Engineer: The target is an archaeal DUF4258 domain-containing protein: MIYLYIPRYLFGQGRKILLSSHALQRADQRRISIELVRNALLCGKCEKTGKNSLRFCKRFRKGIVVCVAVQKNEVILVKTVEWKKS

The starting nanobody, numbered sequentially along its chain, is: QVQLQESGGGLVQPGGSLRLSCTASESIDGLVAIGWYRQISGKERELVARILIEPDEPDYSDSVKGRFTITRDNTKNTVYLQMNSLKRGDTAVYYCNALVDKDDDLENIWGQGTQVTVSS

A model of the two together, with the target as the first chain:
């Protein structure tokens, strides 16, 4: 797992972000570099997709990186990373 | 089914110390964080201290920084909370909590709680 601190406020406070082993494996399989994943999590658009679900999206030259996550106890666990299909 | 067992609570004078222990009944697959929350009477449960398993780093609330220390013994499935310089405001039920990644979702495991009372 890799943990990150997002400096911008999500819901009024900072969050700790972790990449699950599955998310790391999926990023590698999909040829999404850790640098793009990190940038999408730190600088991308964050949307609530359910009670405990979040999505981070960031546009890059090669496409849009999407990080799908869950949150609980002020921790965000990234479940998967993918390129958005047009 | 993993169970968390707390011990070490009790009555102590202001300025005193207590050490809480929390033991898991077995190793926890997918453990993300383990530590302590407390519920002060009439208030919501709040973080006290936890260890994030990777990168094995403690996370303290501002109200306890410098007074409380959390440590983990991986060989015993046990986490400890050393509470020094206790104040009346630390009076609460202290709950052990494990945050677990299960099937790419986050789940809580809670202990039953142990009472800490700081009173003169």
């Amino acid at each position: 797992m890799i943990y990150l601190y997002i400096p911008r406020y999500l819901f009024g406070q900072g969050r700790k972000i972790l990449l699950s082993s599955h998310a790391l494996q999926r990023a590698d399989q999909r040829r999404i570099s850790i640098e793009l994943v990190r940038n999408a999590l730190l600088c991308g658009k964050c949307e609530k997709t359910g009670k405990n679900s979040l999505r981070f999206c960031k546009r890059f030259r090669k496409g849009i990186v999407v990080c799908v996550a869950v949150q609980k106890n002020e921790v965000i666990l990234v479940k998967t990373v993918e390129w958005k299909k047009s | 089914q993993v169970q968390l067992q707390e011990s070490g609570g009790g009555l102590v004078q202001p300025g005193g110390s207590l050490r809480l222990s929390c033991t898991a009944s077995e190793s926890i697959d997918g453990l993300v964080a383990i530590g302590w929350y407390r519920q002060i009477s009439g208030k919501e449960r709040e973080l006290v201290a936890r260890i994030l398993i990777e990168p094995d780093e403690p996370d303290y609330s501002d109200s306890v920084k410098g007074r409380f220390t959390i440590t983990r013994d991986n060989t015993k499935n046990t986490v400890y909370l050393q509470m020094n310089s206790l104040k009346r405001g630390d009076t609460a039920v202290y709950y052990c909590n494990a945050l677990v990644d299960k099937d790419d979702d986050l789940e809580n495991i809670w202990g039953q709680g142990t009472q800490v009372t700081v009173s003169s």

Analyst: Every structure and binding effect discussed here is computed, not measured.

Engineer: What does p.Leu99Ala do in the binder's CDR3?

Analyst: It gives a large predicted loss. Leu99 rests against target Lys72 and Val75, and with alanine no reliable binding arrangement emerges. A lone methyl group probably cannot fill that space.

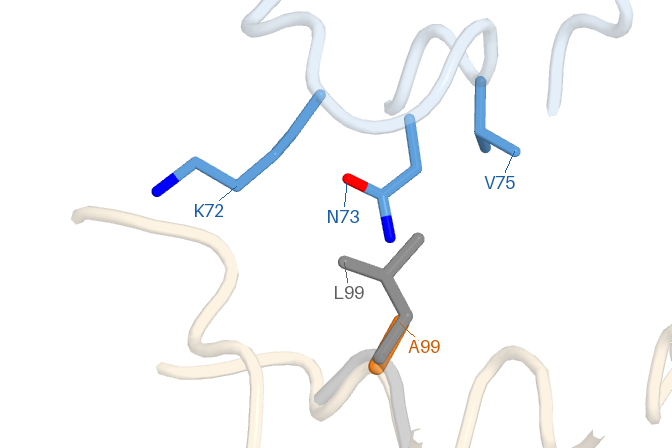
p.Leu99Ala overlaid on the earlier pose near target Lys72, Asn73 and Val75, with the old side chain gray, the new one orange and target residues blue. Dashes in these pictures mark polar contacts in a single prediction; some don't hold up in repeat predictions, and the text doesn't count them.

Engineer: How about p.Arg50Phe in CDR2?

Analyst: Predicted binding is essentially unchanged, so Arg50 stays. Its hydrogen bond to the backbone of target Asn73 gives way to phenylalanine lying against target Lys16. The binder's framework residues Tyr37 and Leu47 also pick up contacts with target Glu74, which may compensate.

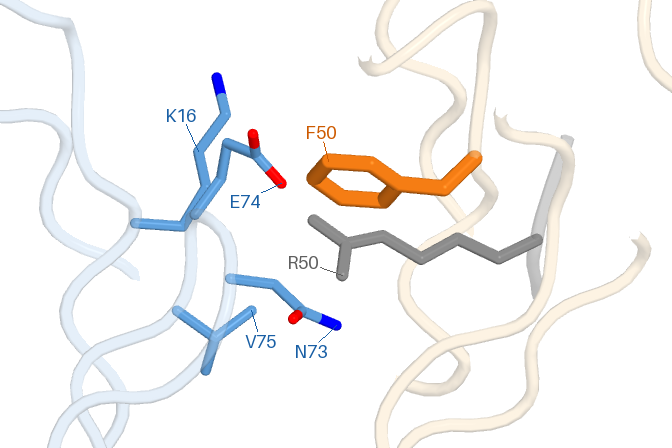
p.Arg50Phe with target Lys16, Asn73, Glu74 and Val75.

Engineer: And p.Asp104Pro in CDR3?

Analyst: That ranks higher and becomes the baseline. Asp104 hydrogen-bonds to target His22 and leans on Lys79, whereas proline only grazes Val70 and Lys79. However, the binder's neighboring Asp103 gains a salt bridge to Lys79. Proline restricts the backbone, so it may help by positioning that neighbor.

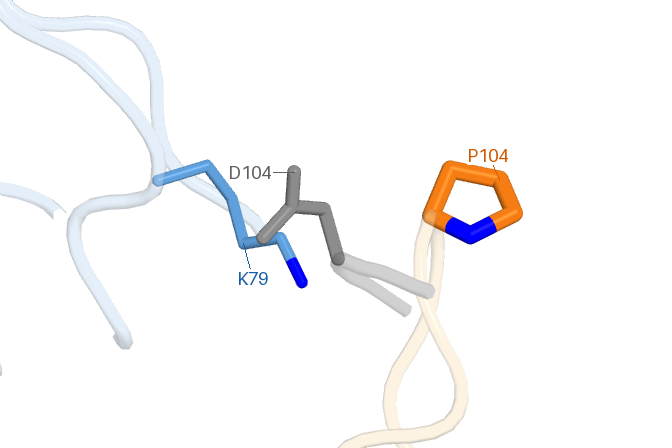
p.Asp104Pro near target Lys79, with the old binder overlaid on the new pose.

Engineer: What happens with p.Leu106Pro, in the same loop?

Analyst: The predicted effect is negative, and Leu106 remains. Leucine spans target Val70, Gln71, Lys72 and Leu77, while proline reaches only Val70 and Lys72. Its compact ring seems to cover too little of this patch.

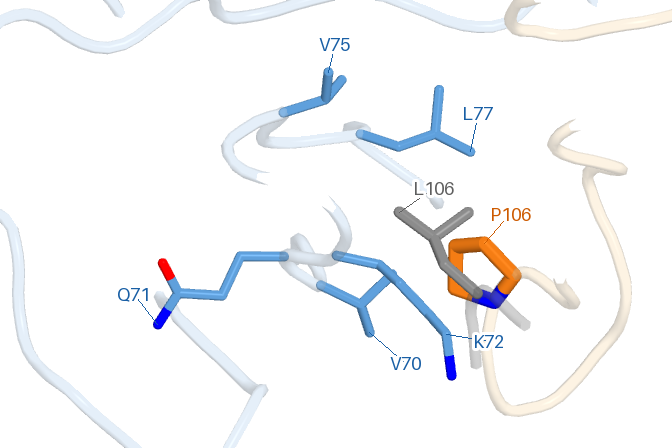
p.Leu106Pro with target Val70, Gln71, Lys72, Val75 and Leu77.

Engineer: What about p.Glu54Tyr/p.Glu57Ile, both in CDR2?

Analyst: The pair brings a predicted gain and joins the baseline. Glu54 lies against target Met1 and Tyr3, while tyrosine meets Tyr3, Ser20 and Leu77. Position 57 touches target Tyr5 both before and after. Less polar side chains plausibly suit this aromatic and aliphatic surface better than carboxylates, though neither mutation can be credited alone.

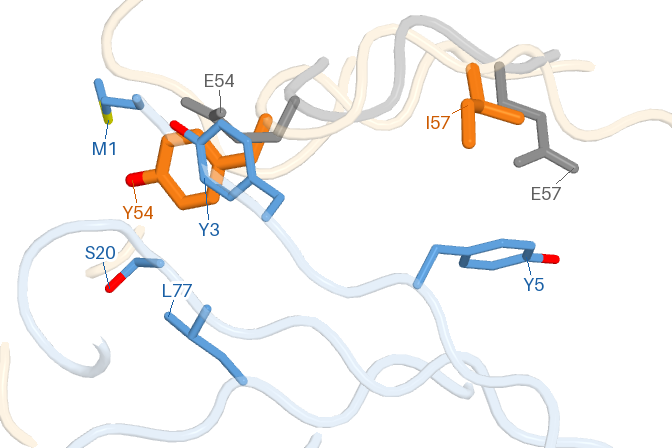
p.Glu54Tyr/p.Glu57Ile with target Met1, Tyr3, Tyr5, Ser20 and Leu77.

Engineer: Back in CDR3, how does p.Pro104Ser fare?

Analyst: It ranks lower, so proline is kept. Serine merely brushes target Val70. Binder Asp103 trades its salt bridge with target Lys79 for a backbone hydrogen bond, and binder Leu106 gains a backbone hydrogen bond to target Lys72. With both aspartate and serine at 104 that salt bridge is absent, supporting the idea that proline shapes the loop.

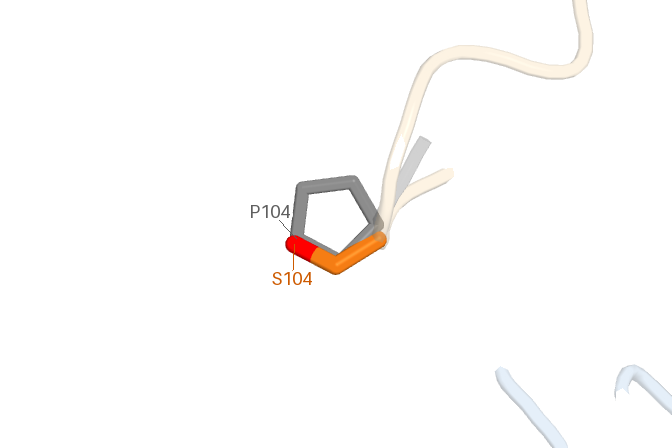
p.Pro104Ser, with no target residue near enough to be drawn.

Engineer: What comes of p.Asp59Glu/p.Leu106Asn, in CDR2 and CDR3?

Analyst: Predicted binding is sharply reduced, and both are dropped. Baseline Asp59 forms a salt bridge with target Lys16, and Leu106 covers the patch around Val70 and Leu77. The variant has no dependable placement on the target. Polar asparagine may suit that patch poorly, or the longer glutamate may misplace its charge; the effects cannot be separated.

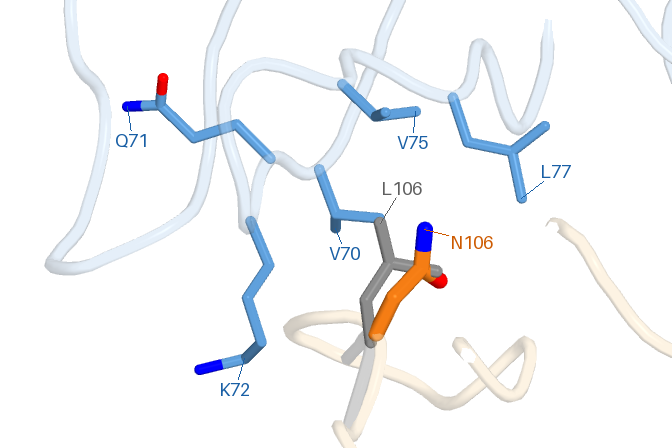
p.Leu106Asn overlaid on the earlier pose near target Val70, Gln71, Lys72, Val75 and Leu77.

Engineer: And p.Asp101Trp in CDR3?

Analyst: It ranks far lower, so Asp101 stays. Aspartate touches target Leu77 and pairs with Lys79. Tryptophan contacts Val70, Leu77 and Lys79 but cannot form a salt bridge, and the one from binder Asp103 disappears too. Binder Tyr37 also loses its hydrogen bond to target Asn73, and binder Pro55 leaves target Leu18. The bulky ring probably disturbs the wider fit while removing useful charge.

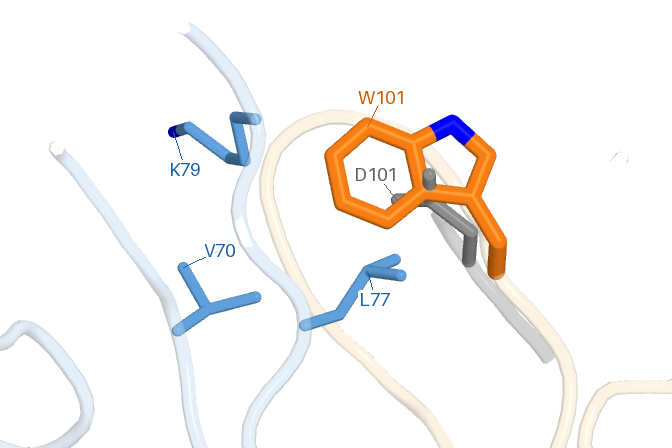
p.Asp101Trp with target Val70, Leu77 and Lys79.

Engineer: Where does p.Arg50Asn/p.Asn108Trp, in CDR2 and CDR3, land?

Analyst: Far below the baseline, and neither mutation is retained. Arg50 and Asn108 both hydrogen-bond to target Asn73. Afterwards, Asn50 bonds to target Glu74 instead, Trp108 simply rests against Lys72 and Asn73, and binder Pro55 loses target Tyr3 and Leu18. Since phenylalanine is tolerated at 50, losing the arginine's bond seems an insufficient explanation, but neither mutation is isolated.

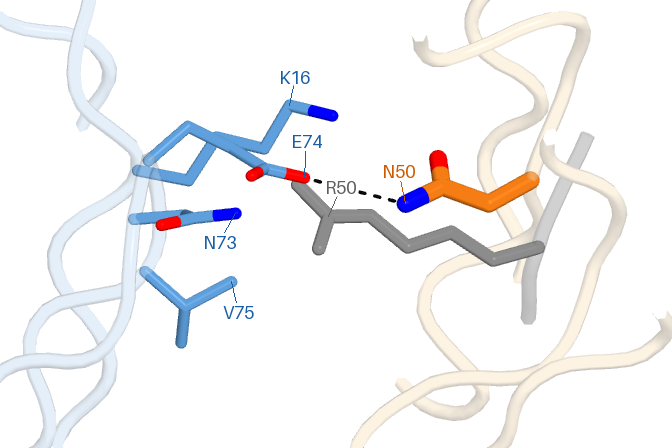
p.Arg50Asn with target Lys16, Asn73, Glu74 and Val75.

Engineer: What is the result of p.Tyr54Asp/p.Leu106Tyr, in those same loops?

Analyst: A large predicted loss, leaving the baseline as it is. Tyr54 normally meets target Tyr3, Ser20 and Leu77, and Leu106 also reaches Leu77. With both replaced, the modelled complex is too uncertain to interpret. Charge at 54, crowding at 106, or both could be responsible.

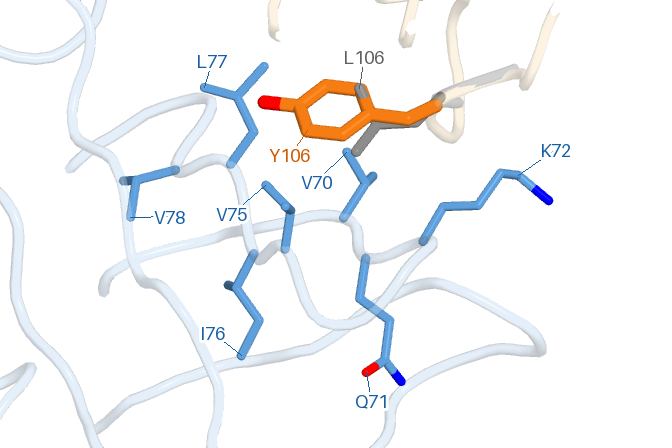
p.Leu106Tyr overlaid on the earlier pose beside the target stretch including Val70, Lys72, Val75 and Leu77.

Engineer: How does p.Pro55Val do in CDR2?

Analyst: Predicted binding is improved, and valine enters the baseline. It preserves proline's contacts with target Tyr3 and Leu18 and adds Tyr5. A small, branched hydrophobic side chain appears to fit well among these residues.

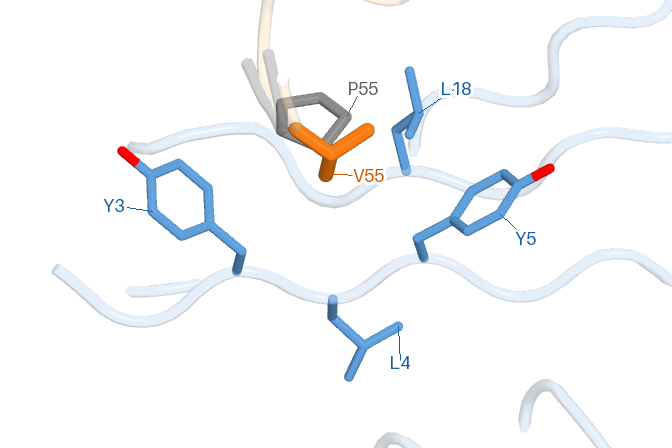
p.Pro55Val with target Tyr3, Leu4, Tyr5 and Leu18.

Engineer: And p.Val55Tyr at that position?

Analyst: It is predicted to weaken binding greatly, so valine stays. Tyrosine touches target Leu4, Tyr5 and Leu18 and hydrogen-bonds to the backbone of Leu4 and Tyr5, but loses Tyr3. The contacts alone hardly explain so large a drop; the ring may be too big for a site that accepts proline and valine.

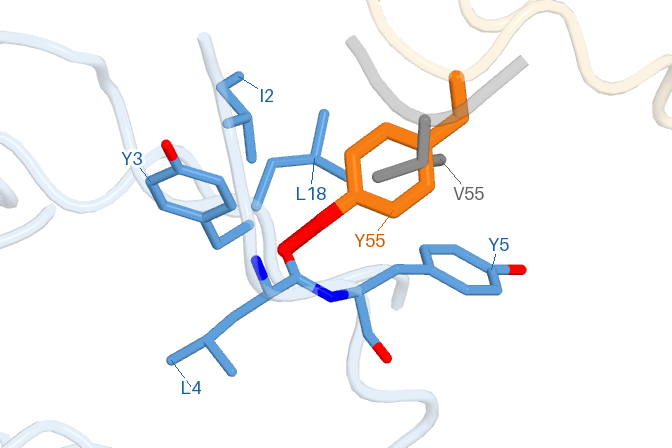
p.Val55Tyr with target Ile2, Tyr3, Leu4, Tyr5 and Leu18.

Engineer: What does p.Leu99Phe do in CDR3?

Analyst: The variant ranks lower and is set aside. Phenylalanine keeps target Lys72 and Val75 and adds Asn73, and the backbone of binder Leu106 bonds to Lys72. However, binder Arg50 now sits near target Lys16, a potentially repulsive pairing. Taken with alanine, this suggests leucine has the best-fitting size of those tried.

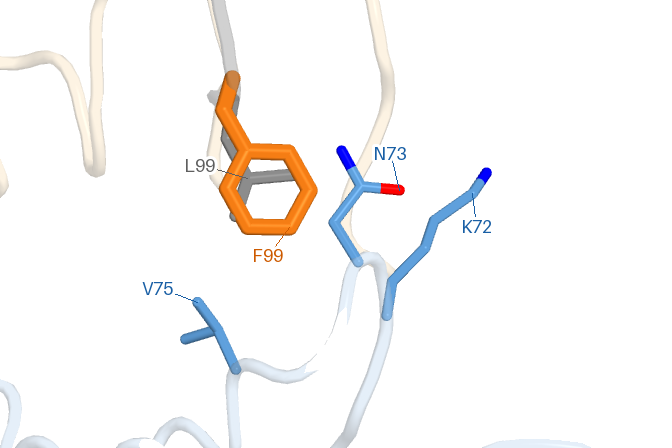
p.Leu99Phe with target Lys72, Asn73 and Val75.

Engineer: How about p.Asp29Arg/p.Asn108Asp, in CDR1 and CDR3?

Analyst: Predicted binding is about the same, and the baseline stands. Position 29 has no stable target contact with either residue. Asp108 keeps the hydrogen bond to target Asn73 and adds packing and a salt bridge with Lys72, but binder Tyr37 loses its own bond to Asn73.

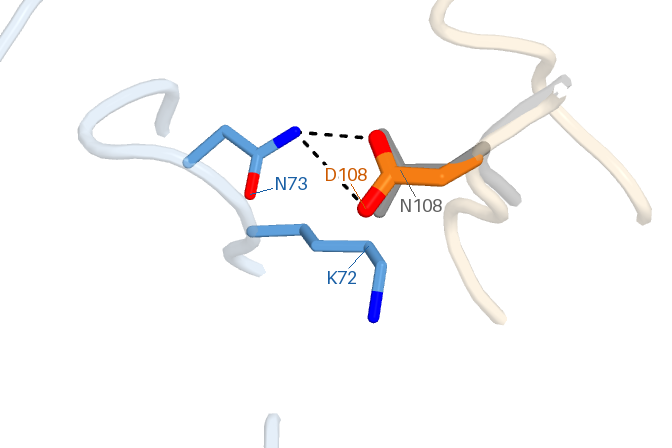
p.Asn108Asp from the paired variant, with target Lys72 and Asn73.

Engineer: And p.Asn108Asp alone?

Analyst: The predicted effect is neutral, so Asn108 remains. The salt bridge to target Lys72 again comes with the loss of binder Tyr37's hydrogen bond, and here binder Arg50 also approaches target Lys16. These changes may cancel out. The similar outcome suggests that position 29 contributes little.

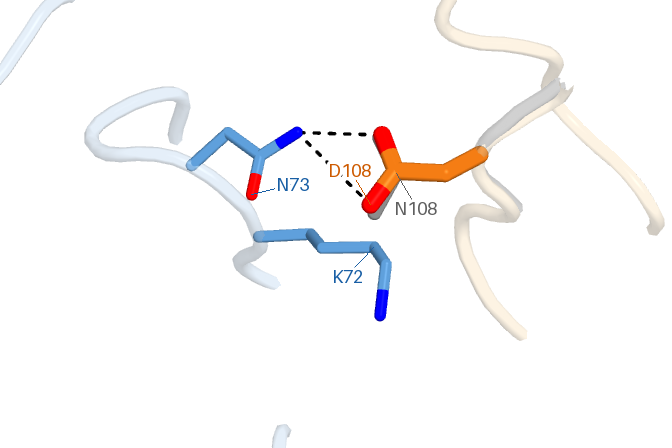
p.Asn108Asp alone, with target Lys72 and Asn73.

Engineer: What about p.Leu52Ile in CDR2?

Analyst: It gives a predicted loss and is not adopted. Leucine contacts target Tyr5 and Lys16, whereas isoleucine turns to Leu18. Binder Tyr54 also gains Leu18, while binder Val55 loses it. The isomers are similarly hydrophobic, so branching closer to the backbone probably rearranges the loop's packing.

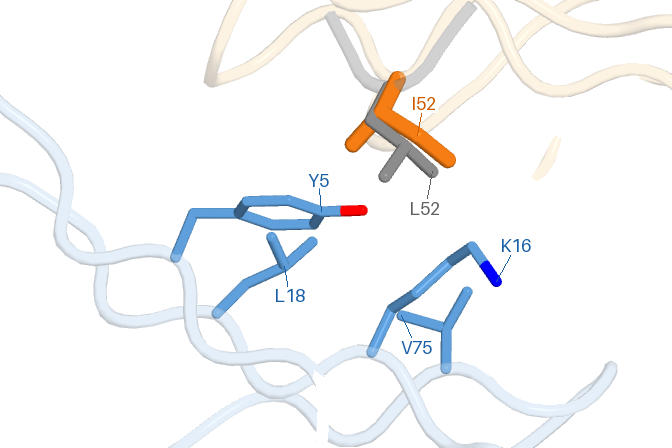
p.Leu52Ile with target Tyr5, Lys16, Leu18 and Val75.

Engineer: And p.Leu106Val in CDR3?

Analyst: Predicted binding is reduced, so leucine is retained. Valine keeps target Val70, Lys72 and Leu77 but, like proline, misses Gln71. New contacts from binder Tyr54 to target Ser20 and binder Asn108 to target Lys72 apparently do not make up for the shorter reach.

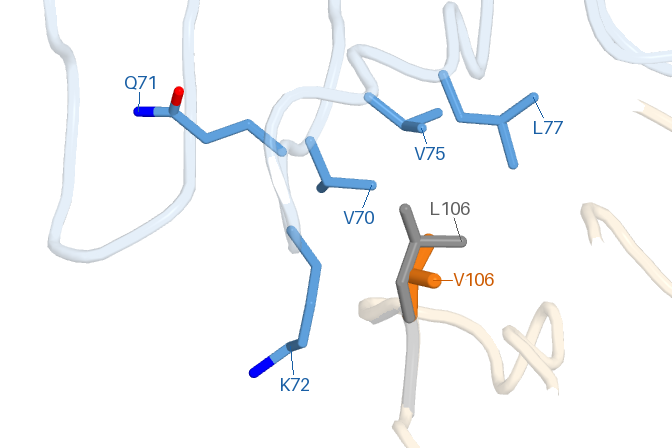
p.Leu106Val with target Val70, Gln71, Lys72, Val75 and Leu77.

Engineer: Which design is best overall?

Analyst: The one carrying p.Glu54Tyr/p.Pro55Val/p.Glu57Ile/p.Asp104Pro. It ranks far higher than the start, and its interface is predicted with confidence: QVQLQESGGGLVQPGGSLRLSCTASESIDGLVAIGWYRQISGKERELVARILIYVDIPDYSDSVKGRFTITRDNTKNTVYLQMNSLKRGDTAVYYCNALVDKDPDLENIWGQGTQVTVSS

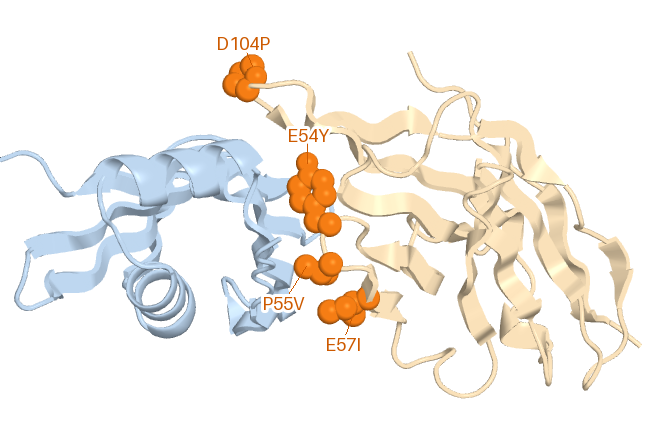
The final complex, with the target pale blue, the binder pale orange and side chains that differ from the start as orange spheres.

Engineer: So what does this target want from a binder?

Analyst: The predictions favor closely fitted hydrophobic side chains flanked by polar contacts. In CDR3, that means Leu99 against target Lys72 and Val75, and Leu106 across target Val70, Gln71, Lys72 and Leu77. In CDR2, Leu52, Val55 and Ile57 gather around target Tyr5, with Val55 also covering target Tyr3 and Leu18 and Tyr54 reaching target Leu77. Tyr54 and Ile57 are supported only as a pair.

The favored design also meets target lysines with acids: Asp59 for Lys16, and Asp101 and Asp103 for Lys79, apparently aided by Pro104. Binder Tyr37, Arg50 and Asn108 hydrogen-bond to target Asn73, although phenylalanine at 50 or aspartate at 108 ranks about equally.

The predictions argue against shortening the leucines at 99 and 106, changing the branching at 52, giving up proline at 104, or placing large aromatics at 55, 99 or 101. Added contacts are no guarantee of a predicted gain, especially when they displace existing ones.